# Tuning a minibinder against a WYL domain protein

The target is a WYL domain-containing protein from Paracoccaceae: MLCRLYRALDVRPSSYYRTDMPAAQTADLAQLHAAIADCRPVRFDYTDLAEQESSRSVLPLALVHPPQGVKLLAWCQKTEGYRQFFVRMMRGIAPEPGDFAQSRMALLQGLVEKEGA

The starting design is a 77-residue minibinder: DDEFKILEVIKFSVYVLGLNVNTEAVVIRDKNGKIKHYHVLLITDEKGNVVDRRLLSAEYDDKSWVPVIREVIKLVQ

In silico complex, binder last:
């Protein structure tokens, strides 16, 4: 089964979703990429799905690209918990002082343990 | 007989620990008409060509980033 499936994928043009990102969202992704790589805390304003606005200060851990839109996986410092944020609902992303490099691996392991249960 | 029809290929990627990890969710219909999902890690060469695939899961859902991040953690430790 798998060998035949992989061969079929290799000879067929990939039919995958292409999402052309707005320029502003692309700049936000680059900023989040840098913060994740550099273990840099960030702040931003956020509008949730219930249209409630809030200010967030987070430790950014990963970006995931599901069909629903790009999400940031982060540790929210005020709530002391993992949260997922749609990047398109963020505004005013900026770095904050600090460096969570010593905590990043523990935070990532906790993330996959809590969501993998 | 292992006949199947590919119905959809959904690209899914994760950026973590400074690494971009590309995966695909492949949706098939088998010979009995049953829908099956395969979530597959893409292994590429330095030019970006896919040179191998590795099965991550026989399921695909909104938590499919979990096994991807788990694998990346193993690779960097």
């Amino acid at each position: 089964m798998l060998c035949r499936l992989y061969r079929a994928l290799d000879v067929r043009p990939s039919s995958y979703y292409r999402t052309d990102m707005p320029a502003a969202q692309t700049a936000d992704l680059a900023q989040l990429h840098a913060a994740i790589a550099d273990c840099r805390p960030v702040r931003f304003d956020y509008t949730d799905l219930a249209e409630q606005e809030s200010s967030r200060s987070v430790l950014p851990l990963a970006l995931v690209h599901p069909p629903q839109g790009v999400k940031l996986l982060a540790w929210c410092q005020k709530t002391e918990g993992y949260r997922q944020f749609f990047v398109r609902m963020m505004r005013g992303i900026a770095p904050e002082p600090g460096d969570f490099a010593q905590s990043r691996m523990a935070l990532l392991q906790g993330l996959v343990e809590k969501e993998g249960a | 007989d292992d006949e199947f029809k590919i119905l959809e290929v959904i690209k899914f990627s994760v950026y973590v620990l400074g690494l971009n990890v590309n995966t695909e969710a492949v949706v098939i219909r088998d010979k009995n008409g049953k829908i099956k999902h395969y979530h597959v890690l893409l292994i590429t060469d330095e030019k970006g060509n896919v040179v191998d695939r590795r099965l991550l899961s026989a399921e695909y859902d909104d938590k499919s980033w979990v096994p991807v991040i788990r694998e990346v953690i193993k690779l960097v430790q």

The site has three main parts. The binder's first strand pairs with a target strand through backbone hydrogen bonds to target Leu63 and His65. Its sheet covers a largely nonpolar patch around target Leu5, Tyr6 and Leu9, and its helix lies along the target helix carrying Leu108, Val112 and Glu115.

Every structure and every effect on binding here is computed, not measured. Each variant is built from and compared with the reference, meaning the best design so far. Residues belong to the binder unless marked as the target's.

## 1. Y15D/W65S

Problem: Does Y15D/W65S bring a gain in affinity?

Solution: No, predicted affinity falls sharply. In the reference, Tyr15 rests on target His33, Ile36 and Leu63, while Trp65 covers target Val64, Leu73, Leu111 and Glu115. The variant cannot be placed reliably, plausibly because small polar side chains cannot replace both aromatic surfaces.

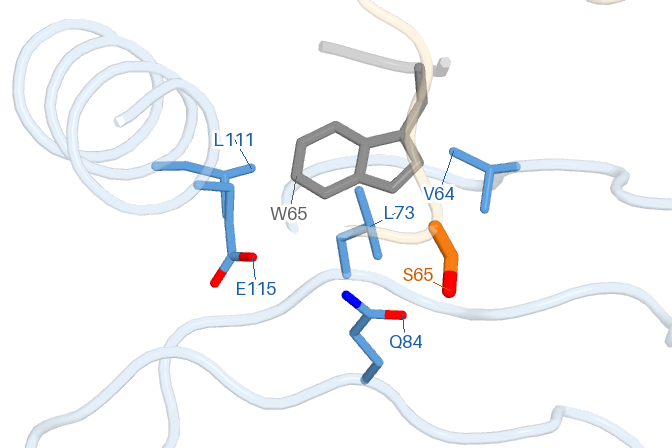
W65S is laid onto the reference pose beside target Val64, Leu73 and Leu111, with the old side chain gray, the new one orange and target residues blue. Throughout, dashed lines are the polar contacts of just the one model drawn; the text follows the consensus of the predictions, so the two can differ.

## 2. S13Y/L17M

Problem: Is S13Y/L17M an upgrade over the reference?

Solution: No, it's a predicted downgrade. Met17 keeps leucine's contacts with target Arg104, Met105 and Leu108. Tyr13 still hydrogen-bonds to target His65, but no longer backbone to backbone, and Phe12 leaves target Pro66. Disturbed strand pairing may be the cost.

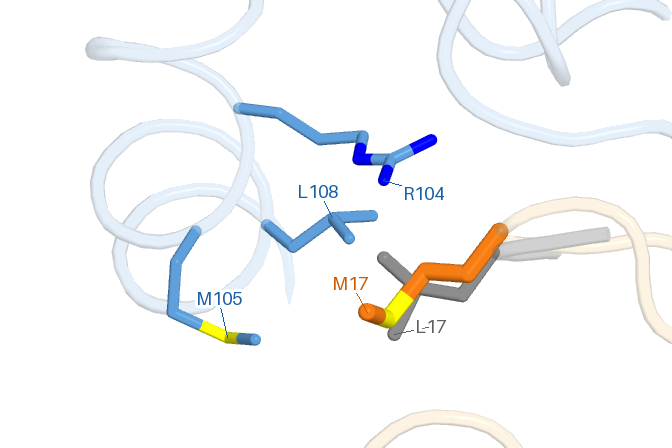
L17M is shown with target Arg104, Met105 and Leu108.

## 3. F12V/Y15N/V40W

Problem: Does F12V/Y15N/V40W push affinity up or down?

Solution: Down, in the prediction. Trp40 adds contacts with target Leu5 and Leu9, but Val12 misses target Pro66, and Asn15 gives up target Ile36 and the hydrogen bond to target His33. Ser13 also unpairs from target His65. The losses along the first strand seem to outweigh the gains.

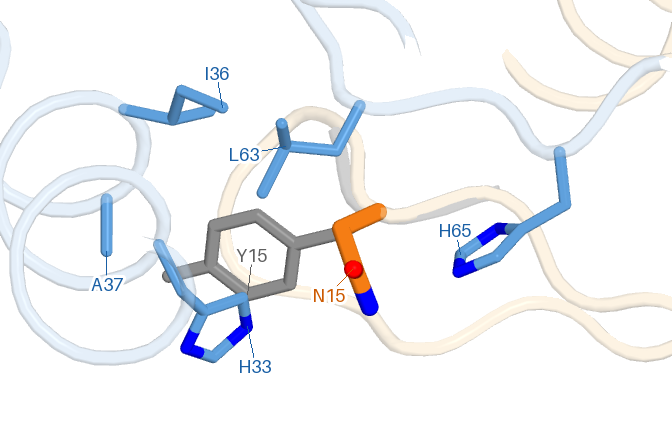
Y15N is shown with target His33, Ile36 and Leu63.

## 4. F12A/V14K

Problem: Is F12A/V14K a gain-of-affinity pair?

Solution: No, it reduces modelled affinity. Ala12 loses the ring's contacts with target His65 and Pro66, and Lys14 puts a charge beside nonpolar target Val64. Ser13 unpairs from target His65 while Lys11 forms backbone bonds with target Arg18 and Asp20, suggesting a less favorable strand arrangement.

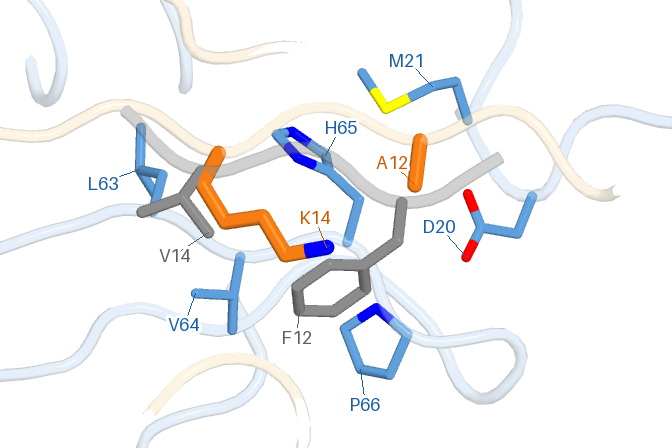
F12A/V14K appears with target Asp20, Val64, His65 and Pro66.

## 5. V9L/R53L

Problem: Does V9L/R53L upgrade binding?

Solution: No, the computed result is a downgrade. Binder Leu9 settles against target Leu9, but Leu53 retains only target Tyr6, losing arginine's contact with target Leu9 and its salt bridge to target Asp10. The new packing apparently does not repay what is lost.

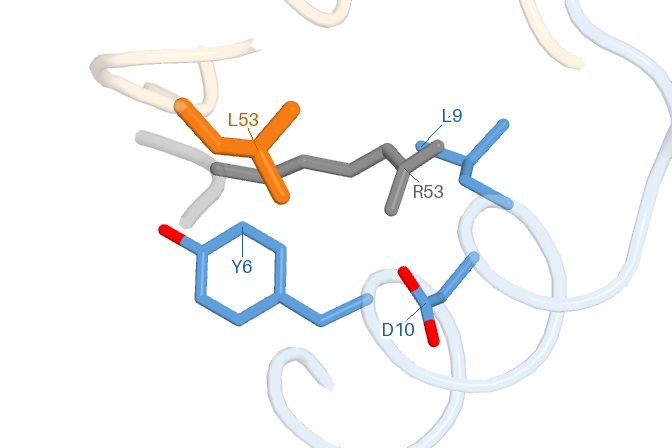
R53L is shown with target Tyr6, Leu9 and Asp10.

## 6. D2Q/K11R/R70E

Problem: Which way does D2Q/K11R/R70E move affinity?

Solution: Down, by prediction. Gln2 lets go of target Met1, while Arg11 reaches target Tyr17 and Glu70 meets target Val112. These contacts do not explain the decline.

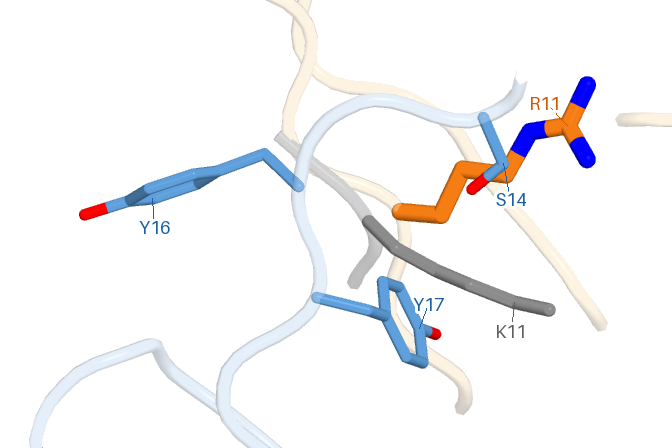
K11R appears with target Ser14, Tyr16 and Tyr17.

## 7. R54Q/K63R

Problem: Does R54Q/K63R bring a gain in affinity?

Solution: No, predicted affinity is about unchanged, and the starting design remains the reference. Position 54 only grazes target Tyr6 either way. Arg63 adds a salt bridge and a hydrogen bond to target Glu115, but such pairs compete with water, which may limit their worth.

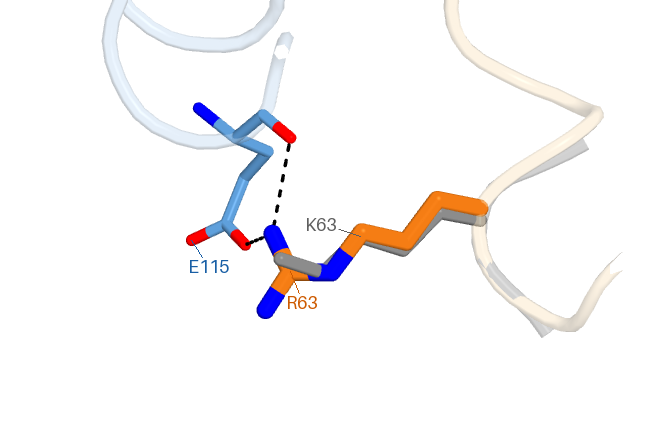
K63R is shown with target Glu115.

## 8. N22F/W65V

Problem: Is N22F/W65V an upgrade over the reference?

Solution: Yes, it's a predicted upgrade, and both edits enter the new reference. Asn22 has no lasting contact, whereas Phe22 lies against target Pro13, Tyr16 and Tyr17, rings well suited to an aromatic partner. Of tryptophan's contacts, Val65 keeps only target Val64, and Tyr15 loses its hydrogen bond to target His33. The new aromatic patch plausibly outweighs these losses, though neither edit is tested alone.

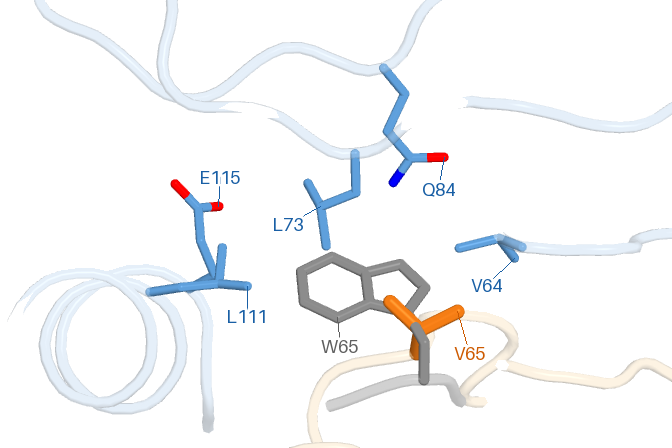
W65V appears with target Val64, Leu73, Leu111 and Glu115.

## 9. Y15F/E24L/L55F

Problem: Does Y15F/E24L/L55F push affinity up or down?

Solution: Down, as modelled. Phe15 keeps tyrosine's contacts, and Phe55 trades target Met1 for target Leu5. Leu24 cannot make glutamate's hydrogen bond to target Tyr16 and largely withdraws from target Leu9 and Val11. That is a plausible cost, although Asp2 also loses a salt bridge to target Arg4.

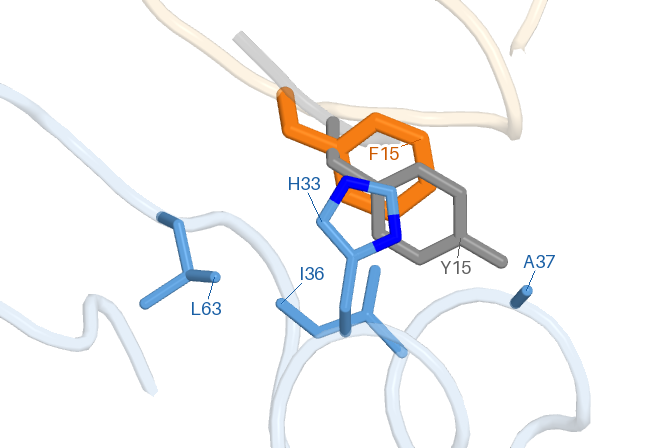
Y15F is shown with target His33, Ile36 and Leu63.

## 10. K11H/E24S/L42V

Problem: Is K11H/E24S/L42V a gain-of-affinity combination?

Solution: No, computed affinity stays about level, so the reference stands. His11 touches target Ser15 without lysine's hydrogen bond, and Val42 moves from target Val11 and Pro13 to target Tyr6. Ser24 sheds packing but still bonds to target Tyr16, hinting that this bond matters more than side-chain length.

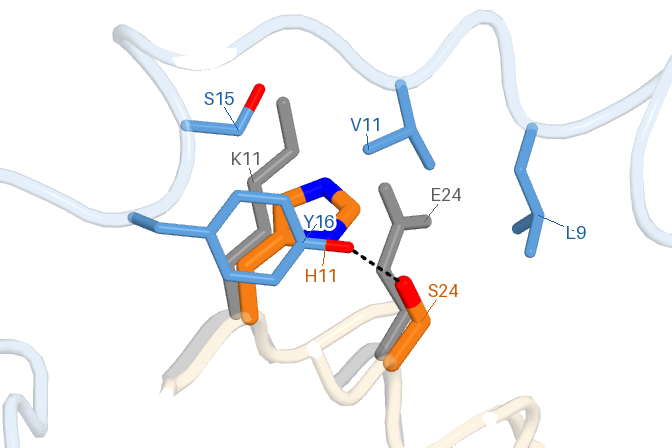
K11H/E24S appears with target Leu9, Val11, Ser15 and Tyr16.

## 11. V9M/V16M/L42V

Problem: Does V9M/V16M/L42V upgrade binding?

Solution: No, it's a large predicted downgrade, with no dependable placement. In the reference, Val9 touches target Leu9, and Val16 fits against target Ala62 and Leu108. Since the previous variant tolerates L42V, suspicion falls on the methionines, either of which may be too long for its space.

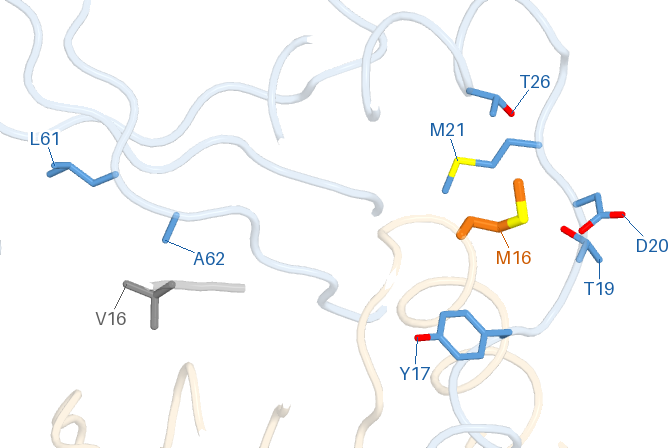
V16M is laid onto the reference pose near target Tyr17, Met21, Leu61 and Ala62.

## 12. I6V/V14G

Problem: Which way does I6V/V14G move affinity?

Solution: Far down, in the prediction. The shorter Val6 loses target Leu9, as does Val9. Position 14 has little target contact before or after, so any harm there may come from glycine's flexibility loosening the pairing strand.

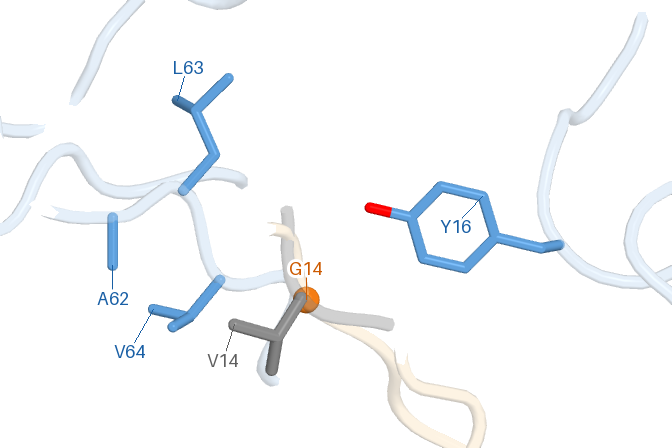
V14G is shown with target Ala62, Leu63 and Val64.

## 13. I28Y/R70Q

Problem: Does I28Y/R70Q bring a gain in affinity?

Solution: No, it reduces predicted affinity. Ile28 only brushes target Leu5, Tyr28 finds no stable partner, and Gln70 stays on target Val112. The cause may be indirect: Val9 and Glu24 leave target Leu9, and Lys11 loses its bond to target Ser15.

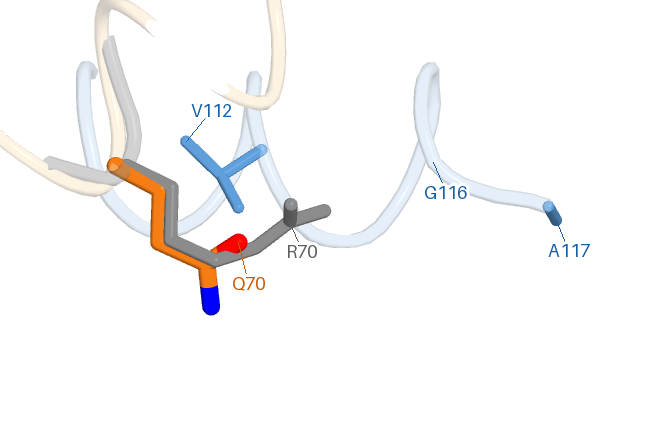
R70Q appears with target Val112, Gly116 and Ala117.

## 14. S13N/V16L

Problem: Is S13N/V16L an upgrade over the reference?

Solution: No, it's a modelled downgrade. Asn13 stays paired with target His65 but leaves target Tyr16, while Leu16 keeps target Ala62 and Leu108. The binder shifts, losing polar links to target Arg4 and Ser15, perhaps to make room for the larger side chains.

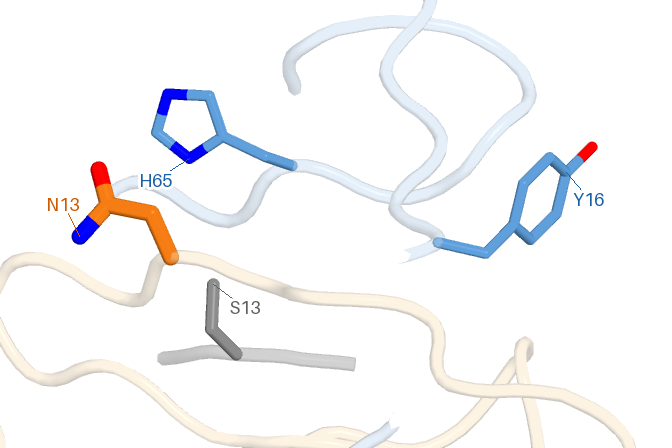
S13N is shown with target Tyr16 and His65.

## 15. D2I/S13Y

Problem: Does D2I/S13Y push affinity up or down?

Solution: Steeply down, by prediction, and no reliable complex emerges. Isoleucine cannot reproduce the salt bridge from Asp2 to target Arg4. Tyrosine may also crowd the spot where little Ser13 touches target Tyr16 and pairs with target His65.

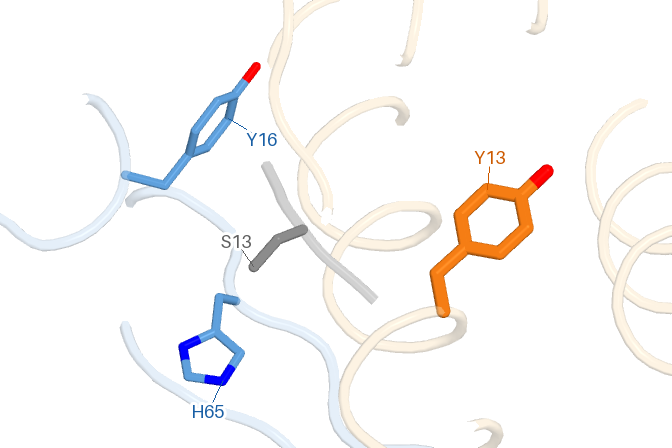
S13Y is laid onto the reference pose beside target Tyr16 and His65.

## 16. F22Y/E46R

Problem: Is F22Y/E46R a gain-of-affinity pair?

Solution: No, computed affinity drops. Tyr22 keeps target Tyr17 but loses target Pro13 and Tyr16, while Arg46 gives up only a glancing touch on target His33. The added hydroxyl probably fits this patch poorly, though the charge reversal could contribute.

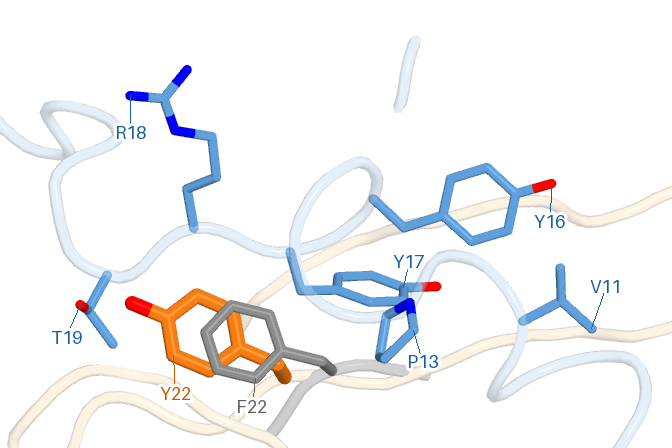
F22Y appears with target Pro13, Tyr16 and Tyr17.

## 17. V14I/E24D/V65W

Problem: Does V14I/E24D/V65W upgrade binding?

Solution: Yes, it's a predicted upgrade, and all three edits are kept. Ile14 reaches target Val64, and the restored Trp65 again spans target Val64, Leu73, Leu111 and Glu115. Asp24 loses target Val11 but keeps target Leu9 and the hydrogen bond to target Tyr16. Fuller nonpolar packing around target Val64 is a likely reason, although no single edit can take the credit.

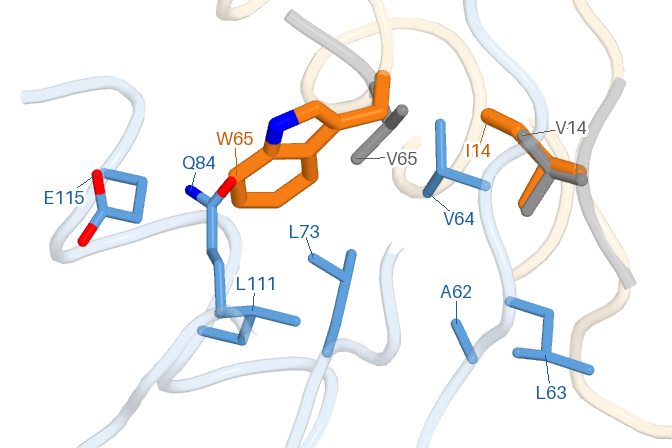
V14I/V65W is shown with target Val64, Leu73, Leu111 and Glu115.

## The final design

Variant 17 is the best overall and is predicted to bind far better than the start. It carries V14I/N22F/E24D, with position 65 back to tryptophan.

Its sequence is: DDEFKILEVIKFSIYVLGLNVFTDAVVIRDKNGKIKHYHVLLITDEKGNVVDRRLLSAEYDDKSWVPVIREVIKLVQ

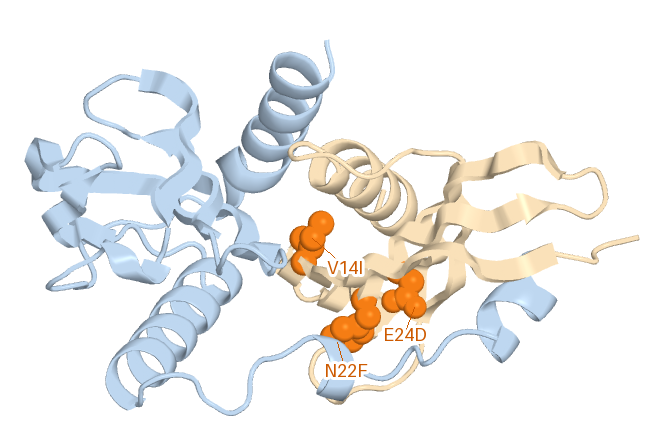
The final complex shows the target in pale blue, the binder in pale orange and the side chains changed by V14I/N22F/E24D as orange spheres.

## What this target wants

Because the edits come in groups, preferences at single positions are inferences. The predictions favor an intact first strand, with a small Ser13 and an aromatic Tyr15 pairing with target His65 and Leu63. Beside them, they favor branched nonpolar side chains: isoleucine at 14 against target Val64, and a compact valine at 16 against target Ala62 and Leu108.

They also favor two further aromatic contacts together, with Phe22 on target Pro13, Tyr16 and Tyr17, and Trp65 on target Val64, Leu73 and Leu111. Position 24 suits a polar side chain that can hydrogen-bond to target Tyr16. Nonpolar Phe4, Ile6, Val9 and Val26 cover the patch around target Leu5 and Leu9, while Leu17, Val66, Ile69 and Ile73 line the target's last helix.

The predictions disfavor variants with extra bulk at 13 or 16, glycine or lysine at 14, a small polar residue at 15, tyrosine at 22, or less coverage of target Leu9. An extra salt bridge to target Glu115 brings no clear predicted gain, and new contacts elsewhere do not rescue variants that break the strand pairing.